Researcher: How does a small helical binder grip a surface where greasy methionines and aromatic rings lie among charged and polar side chains? The target is a phage XkdN-like protein from Megamonas, possibly just one domain of it.

The target sequence is: MKIDTTNTLTESQINDWKKQYKKIYKSIVGEEVIIWRKLKRSEYIDIMTNSSFKDDDSNKSPYLRQDAIVKMCCLYPSNMDEIIEENGALSTYISDEIMLKSGFEITATTEM

The starting minibinder is: MTAIEKAEQKIKEAEESLERLAKLKKNAKSEFEKHAYRRGYNFVLFSRASLQIILERLEKEAAQ

A model of the two together, with the target as the first chain:
């Protein structure tokens, strides 16, 4: 029997991600456990300027950008495309959390 | 209105919505409202990104 370790959450894998990304996050949505990292500046620029979201009326593009953020930052599970498809609101909530932790909310600006 | 003018108007409306949603989130009285306004803000932000791409495409086409 061959075990697909890409879908198995291990402490070793978690520690490797912590070393590589400094901080990782766990979200639980229903029965789904999602582990993700922060969005890099270059990735944010790519997502916000990517013309491959070619919905001319822009009705779909916000949802496609949510999906792109989640897929880019998702560390676990490895079948995130299937999980997003099966859970219609998941990308909206997870992308919002990714944006928050990636510094897209300023808590204070003060003159020194 | 031309297609360029329509896109510019939609971008302006999106920018006004972003400002309103940022204020609503800042002044929200509950975590539920705060999260809802944050999600709305991000949605409009993503929509504005697409409108800007559309505007740039239209401007290139008009210059040809």
């Amino acid at each position: 029997m061959k075990i697909d370790t890409t879908n198995t959450l291990t402490e070793s894998q978690i520690n490797d991600w912590k070393k590589q990304y400094k901080k990782i996050y766990k979200s639980i949505v229903g029965e789904e456990v999602i582990i993700w990292r922060k969005l890099k500046r270059s990735e944010y620029i790519d997502i916000m300027t990517n013309s491959s979201f070619k919905d001319d009326d822009s009705n779909k593009s916000p949802y496609l950008r949510q999906d792109a953020i989640v897929k880019m930052c998702c560390l676990y599970p490895s079948n995130m495309d299937e999980i997003i498809e099966e859970n219609g609101a998941l990308s909206t909530y997870i992308s919002d959390e990714i944006m928050l932790k990636s510094g897209f909310e300023i808590t204070a600006t003060t003159e020194m | 209105m031309t297609a360029i003018e329509k896109a510019e108007q939609k971008i302006k409306e999106a920018e006004e919505s972003l400002e309103r949603l940022a204020k609503l989130k800042k002044n929200a009285k509950s975590e539920f409202e705060k999260h809802a306004y944050r999600r709305g803000y991000n949605f409009v932000l993503f929509s504005r990104a697409s409108l800007q791409i559309i505007l740039e495409r239209l401007e290139k086409e008009a210059a040809q």

Modeller: It has to cover nonpolar patches while giving any polar groups it buries a partner. This binder lays its second helix across the site, with the first helix reaching one edge. All the structures and binding effects we discuss are computed, and none is measured.

Researcher: Each mutation is in the binder, and each variant is built on and compared with the best design so far. What does p.Arg57Lys do?

Modeller: Arg57, late in the second helix, forms a salt bridge with target Asp56. With lysine, predicted affinity is about the same, so the starting design stays. Lys57 has no steady target contact, which suggests that this bridge contributes little.

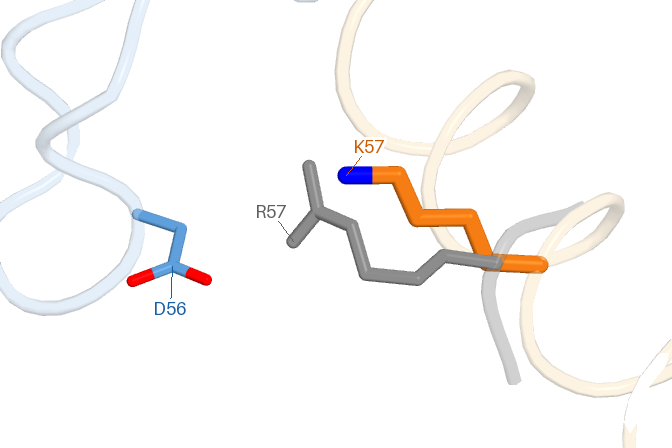
Close-up of p.Arg57Lys near target Asp56, with the old side chain gray, the new one orange and target residues blue. Each close-up shows one of several predicted models, with close polar atoms joined by dashes; only those that persist from model to model count as bonds in the text.

Researcher: And p.Ile53Leu, a turn earlier?

Modeller: Ile53 rests against target Thr49 and Ser51. The variant performs about equally in silico and is not kept. Leucine retains Thr49 but loses Ser51, so the exact branching here seems unimportant.

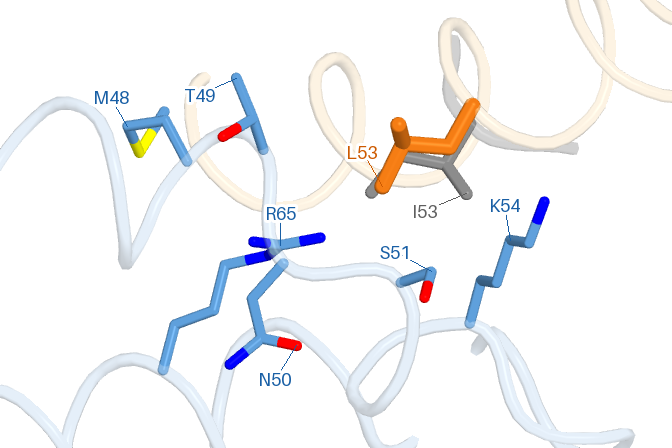
The p.Ile53Leu site with target Thr49, Ser51 and nearby residues.

Researcher: What about p.Lys25His, in the first helix?

Modeller: Lys25 lies against target Glu105 in a salt bridge. Predicted affinity rises, making this the best design so far. His25 sits against target Ile106 instead, and binder Arg38 also reaches Ile106, while binder Arg39 trades target Asp96 for Thr92. Covering a hydrophobic side chain may be worth more than an exposed ion pair.

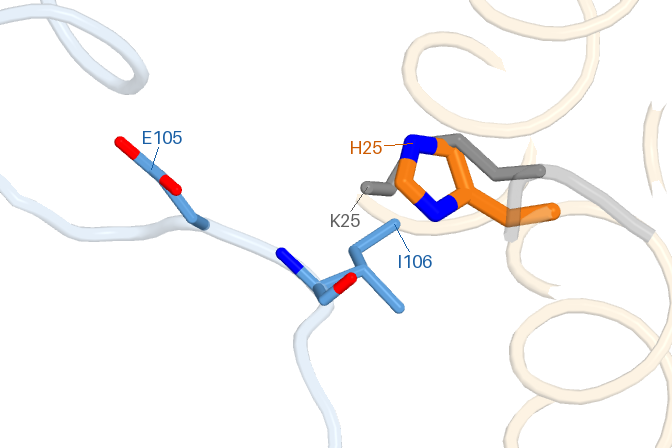
The p.Lys25His site with target Glu105 and Ile106.

Researcher: How does p.Arg38Lys + p.Arg39Glu + p.Arg57Phe fare?

Modeller: Arg38 touches target Asp96, Leu100 and Ile106, and Arg39 touches Thr92. Arg57 pairs with target Asp56 but is close to positively charged Lys54. Predicted affinity falls sharply, and the variant is dropped. The model cannot place it reliably. Glutamate near target Asp96 could be repelled, but the mutations are not separated here.

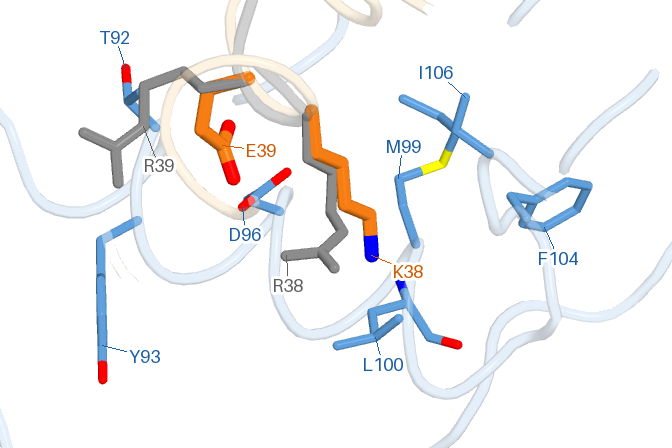
The p.Arg38Lys and p.Arg39Glu sites, laid onto the earlier pose, with target Thr92, Asp96, Leu100 and Ile106.

Researcher: What happens with p.Arg38Ala + p.Phe46Ile + p.Ile53Leu?

Modeller: Arg38 has the contacts just described, and Ile53 meets target Thr49, Ser51 and Lys54. Phe46 nestles among target Met48, Pro62, Arg65, Gln66, Ile69 and Met99, with a backbone hydrogen bond to Arg65. This variant is far less likely to bind, by the model, and is discarded. No dependable pose emerges. Since Leu53 alone was tolerated earlier, suspicion falls on the shortened side chains at 38 and 46.

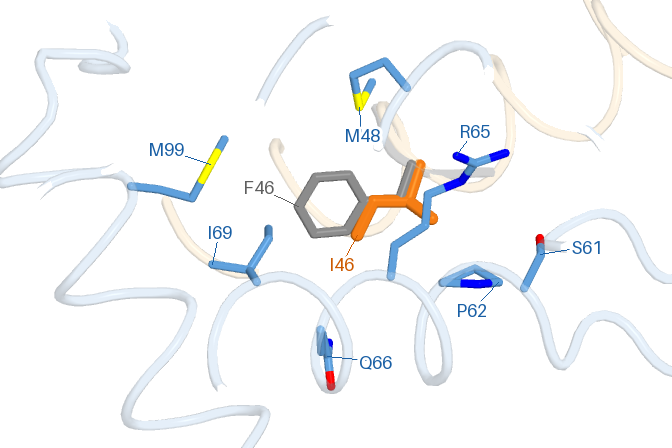
The p.Phe46Ile site, laid onto the earlier pose, among target Met48, Pro62, Arg65, Ile69 and Met99.

Researcher: Next is p.Glu19Ala + p.Phe32Ile + p.Ser47Lys.

Modeller: Glu19 and Phe32 have no lasting target contacts, and Ser47 grazes target Pro62. Predicted affinity is essentially unchanged, so none is retained. Ala19 brushes target Ala108, Ile32 stays clear, and Lys47 leans on Ser58. Target Asp96 gains contact with binder Arg39 and loses some with Arg38, so gains and losses may cancel.

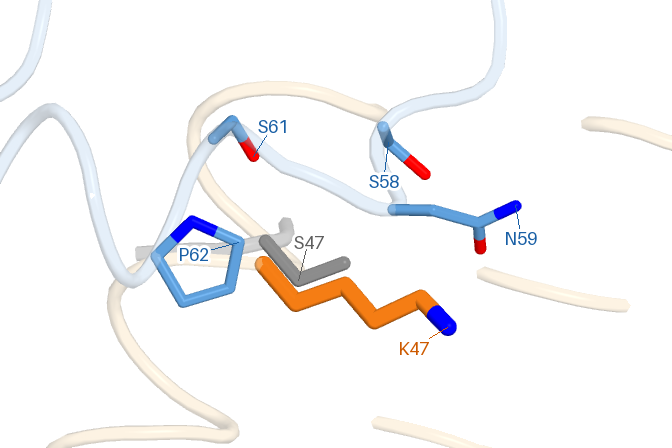
The p.Ser47Lys site with target Ser58, Asn59, Ser61 and Pro62.

Researcher: And p.Glu16Lys + p.Lys23Gln + p.Ser47Lys + p.Gln52Tyr?

Modeller: Of the old residues, only Ser47 reaches the target, lightly, at Pro62. The variant outperforms in silico, and all four mutations carry forward. Gln23 skims target Ala108, Lys47 skims Ser58, Asn59 and Pro62, and Lys16 and Tyr52 make no steady contact. Such light touches do not explain the gain, and no single mutation can be credited.

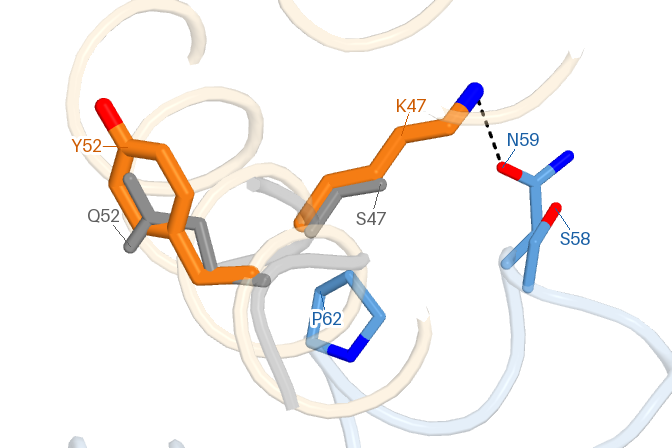
The p.Ser47Lys and p.Gln52Tyr sites with target Ser58, Asn59 and Pro62.

Researcher: What comes of p.His35Gln + p.Phe43Arg + p.Phe46Gln?

Modeller: His35 brushes target Asp96, Phe43 lies against Pro62 and Tyr63, and Phe46 fills its pocket. Predicted affinity is much lower, and the variant is set aside. Its placement is uncertain. Replacing both rings with polar groups probably removes nonpolar packing, and Arg43 could put positive charge near target Arg65.

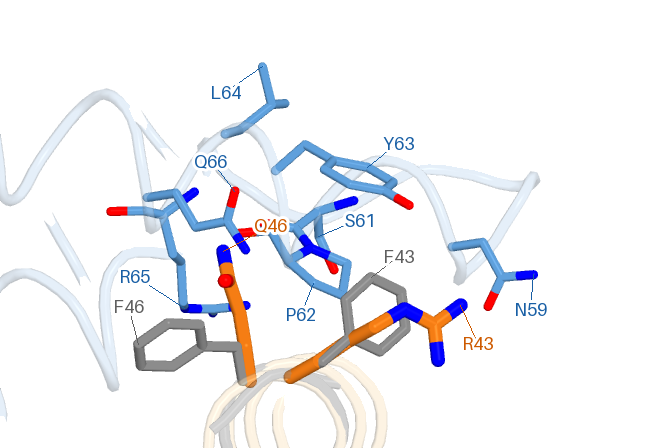
The p.Phe43Arg and p.Phe46Gln sites, laid onto the earlier pose, with target Pro62, Tyr63, Arg65 and Gln66.

Researcher: How about p.Arg39Glu + p.Phe43Gln + p.Lys47Glu + p.Ile54Val?

Modeller: Arg39 contacts target Thr92, Phe43 covers Pro62 and Tyr63, Lys47 grazes Ser58, Asn59 and Pro62, and binder Ile54 meets target Lys54. The variant underperforms badly in silico and goes no further. The model finds no convincing arrangement. Losing the ring could matter, as could adding negative charge to a face that approaches target aspartates.

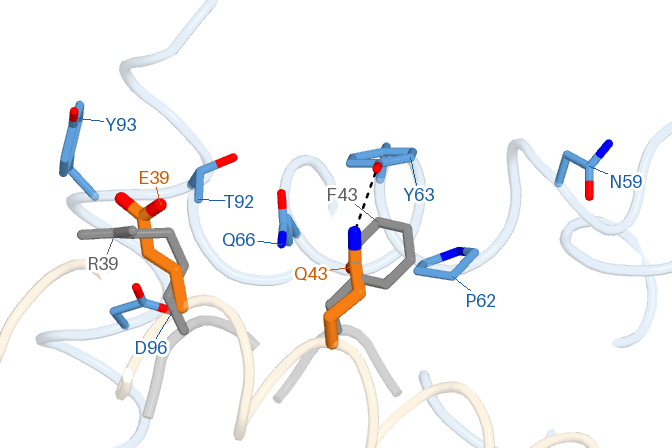
The p.Phe43Gln and p.Arg39Glu sites with target Pro62, Tyr63, Thr92 and Asp96.

Researcher: What does p.Ser50Asp do by itself?

Modeller: Ser50 hydrogen-bonds to target Ser61 and Arg65. Predicted affinity falls, so serine stays. Asp50 keeps the bond to Ser61 and forms a salt bridge with Arg65, but binder Phe46 loses its backbone bond to that arginine. The new ion pair may not repay that loss and the cost of stripping water from a carboxylate.

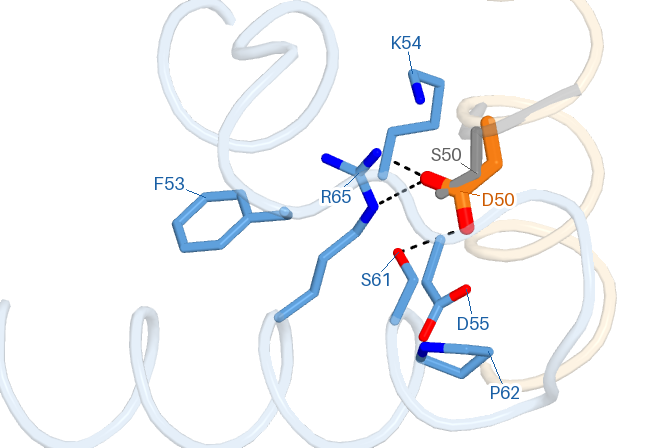
The p.Ser50Asp site with target Ser61, Arg65 and surrounding residues.

Researcher: And p.Ser50Ala?

Modeller: This removes the hydroxyl that bonds to target Ser61 and Arg65. By the model, the variant is much less likely to bind, and it is not adopted. Ala50 and binder Leu51 now touch target Ser58, and the Phe46 backbone bond disappears again. Serine seems to support a polar network that aspartate partly preserves and alanine cannot.

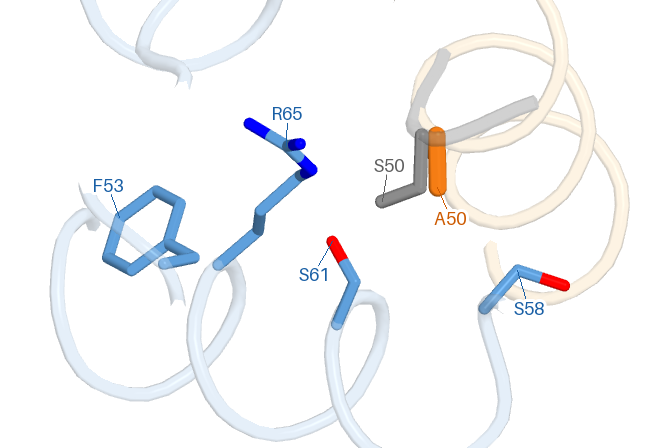
The p.Ser50Ala site with target Phe53, Ser58, Ser61 and Arg65.

Researcher: What is the result of p.Ala22Phe + p.Tyr41Phe + p.Phe43His?

Modeller: Ala22 grazes target Ile106 and Thr107, Tyr41 rests on Ile106, and Phe43 on Pro62 and Tyr63. Predicted affinity is lower, leaving the best design so far in place. Phe22 lies against target Ile106, Thr107 and Ala108, while Phe41 and His43 keep their predecessors' partners. The contacts give no clear cause, though histidine may cover its patch less favorably than phenylalanine.

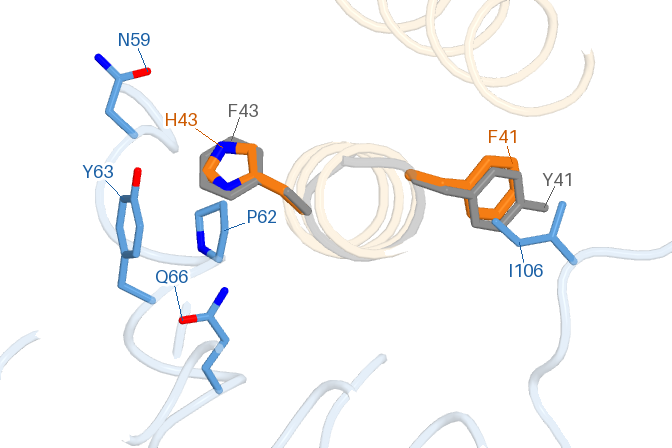
The p.Phe43His and p.Tyr41Phe sites with target Pro62, Tyr63 and Ile106.

Researcher: And p.Leu18Met + p.His35Asn + p.Ala36Gly?

Modeller: Leu18 and Ala36 make no steady target contact, and His35 just reaches target Asp96. This variant is more likely to bind, by the model, and becomes the best design so far. Asn35 still only brushes Asp96, and Met18 and Gly36 stay off the target. The contacts leave the gain unexplained; a subtle adjustment of the binder's helices is one possibility.

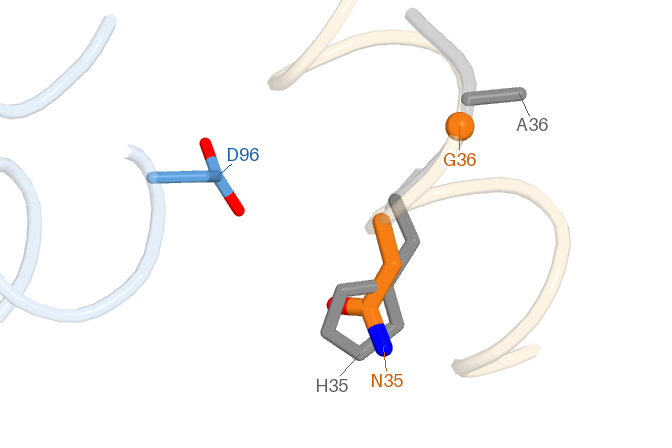
The p.His35Asn and p.Ala36Gly sites with target Asp96.

Researcher: How does p.Ala22Leu + p.Tyr41Trp + p.Phe43Val + p.Phe46Ala do?

Modeller: Ala22 lightly and Tyr41 more fully contact target Ile106, while the phenylalanines sit on either side of target Pro62. Predicted affinity falls steeply, and nothing is kept. There is no trustworthy pose to inspect. Valine and alanine probably leave gaps that larger residues elsewhere cannot make up for.

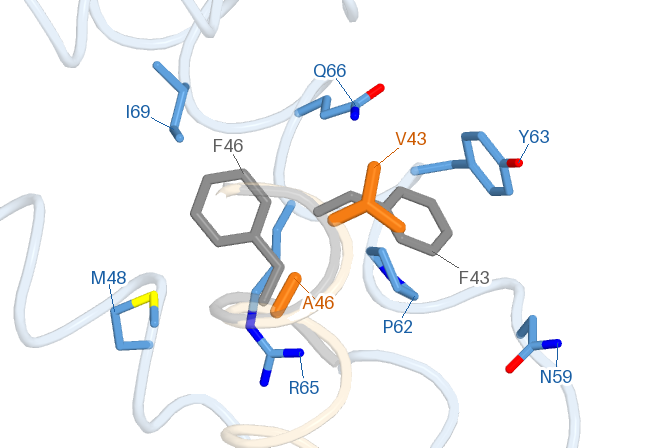
The p.Phe43Val and p.Phe46Ala sites, laid onto the earlier pose, with target Met48, Pro62, Tyr63 and Arg65.

Researcher: What about p.Tyr41Phe + p.Phe46Val + p.Lys47Phe + p.Ile54Met?

Modeller: Tyr41 meets target Ile106, Phe46 occupies its pocket, Lys47 skims Asn59 and Pro62, and Ile54 now touches Asp56. In silico the variant underperforms by a wide margin, so it is dropped. Its position on the target is unresolved. Valine may be too short for the pocket, with a ring next door no substitute, though the other mutations could contribute.

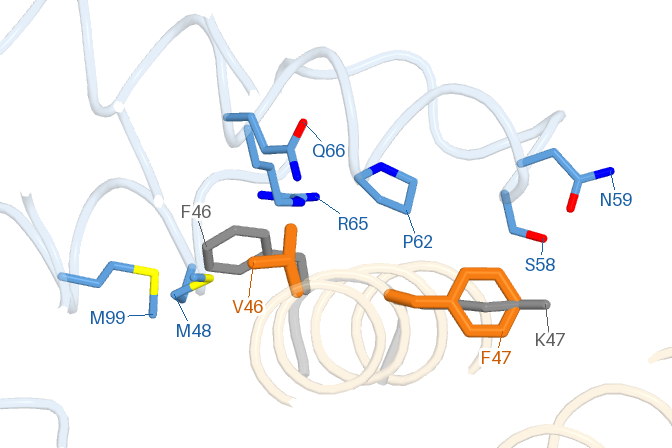
The p.Phe46Val and p.Lys47Phe sites with target Met48, Asn59, Pro62, Arg65 and Met99.

Researcher: What does p.Phe46Thr show alone?

Modeller: Phe46 spans target Met48, Pro62, Arg65, Gln66, Ile69 and Met99. With threonine, predicted affinity is far lower, so phenylalanine remains. Thr46 keeps Met48, Pro62 and Arg65 but misses Gln66, Ile69 and Met99, and the backbone hydrogen bond is gone. The pocket apparently needs the ring's reach, consistent with every other replacement here.

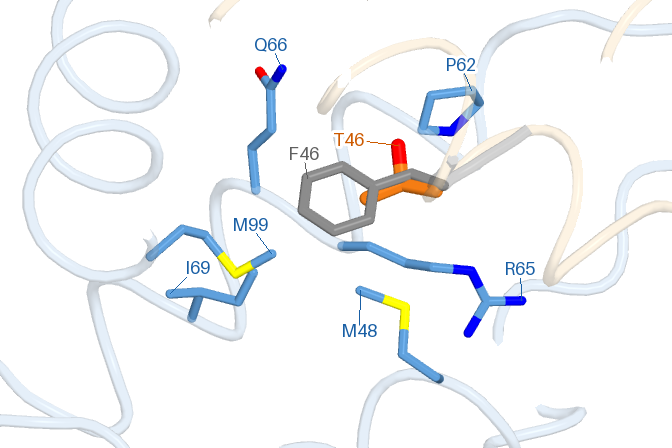
The p.Phe46Thr site with target Met48, Pro62, Arg65, Gln66, Ile69 and Met99.

Researcher: And p.Arg38Lys alone?

Modeller: Arg38 lies against target Leu100 and Ile106 and forms a salt bridge with Asp96. The variant is far less likely to bind, by the model, and arginine stays. The complex can no longer be modelled with confidence. Lysine preserves the charge, so arginine's length and flat, hydrogen-bonding guanidinium group probably matter. This could also account for the earlier losses involving position 38.

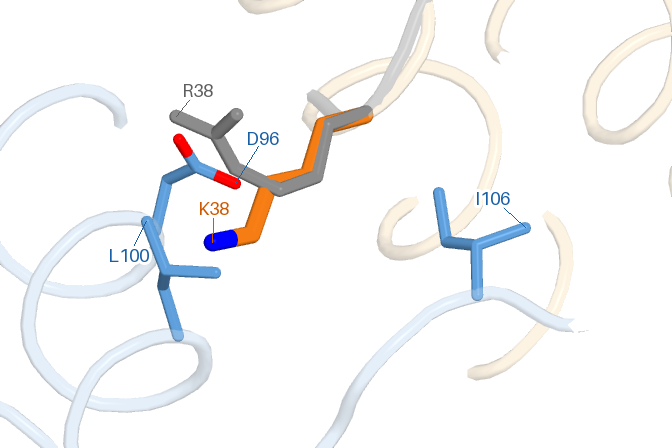
The p.Arg38Lys site, laid onto the earlier pose, with target Asp96, Leu100 and Ile106.

Researcher: What does p.Gln23Glu do?

Modeller: Gln23, in the first helix, grazes target Ala108. Predicted affinity holds about level, and glutamine is retained. Glu23 has no steady target contact, so this position appears peripheral.

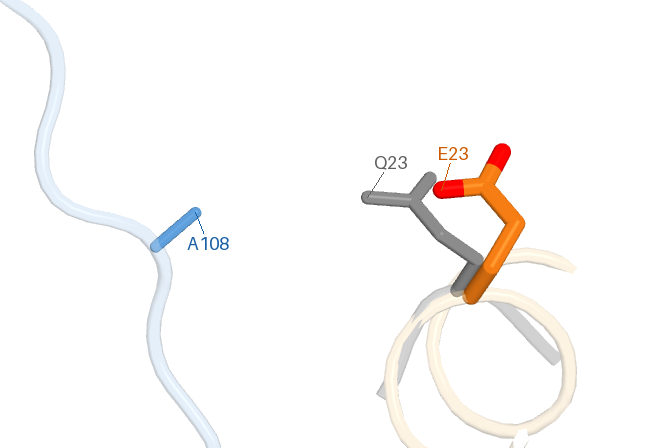
The p.Gln23Glu site with target Ala108.

Researcher: Which design comes out best overall?

Modeller: The one carrying p.Glu16Lys + p.Leu18Met + p.Lys23Gln + p.Lys25His + p.His35Asn + p.Ala36Gly + p.Ser47Lys + p.Gln52Tyr. Its predicted affinity is far higher than the starting design's, and the model is confident about its interface.

Its sequence is: MTAIEKAEQKIKEAEKSMERLAQLHKNAKSEFEKNGYRRGYNFVLFKRASLYIILERLEKEAAQ

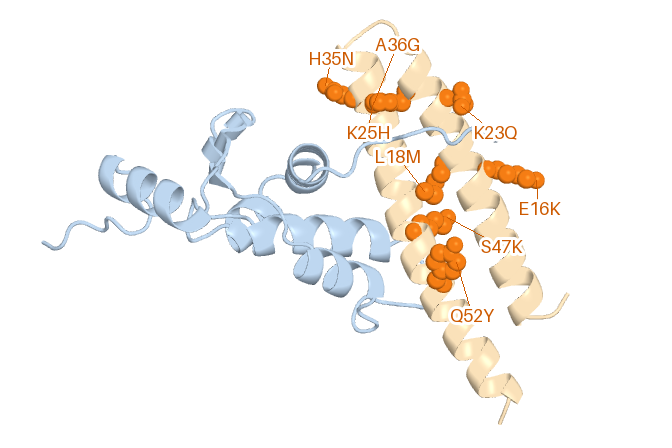
The final complex, with the target pale blue, the binder pale orange and side chains that differ from the start as orange spheres.

Researcher: So what does this target want from a binder?

Modeller: The predictions favor a large aromatic side chain at binder position 46, reaching target Ile69 and Met99. They favor arginine at 38, joining a salt bridge to target Asp96 with nonpolar contact to Leu100 and Ile106, and a small hydroxyl at 50, bonding to target Ser61 and Arg65. At 25, histidine against target Ile106 is preferred to lysine.

Binder Phe43 over target Pro62 and Tyr63, and binder Arg39 beside target Asp96, also look worth keeping, although neither was changed alone. Binder Asn42 hydrogen-bonds to target Asp96 but was never varied. Positions 23, 53 and 57 tolerate the conservative swaps tried.

The predictions argue against shrinking Phe46, replacing Arg38 even with lysine, and removing or charging the hydroxyl at 50. Less certainly, they disfavor acidic residues at 39 and polar or small ones at 43.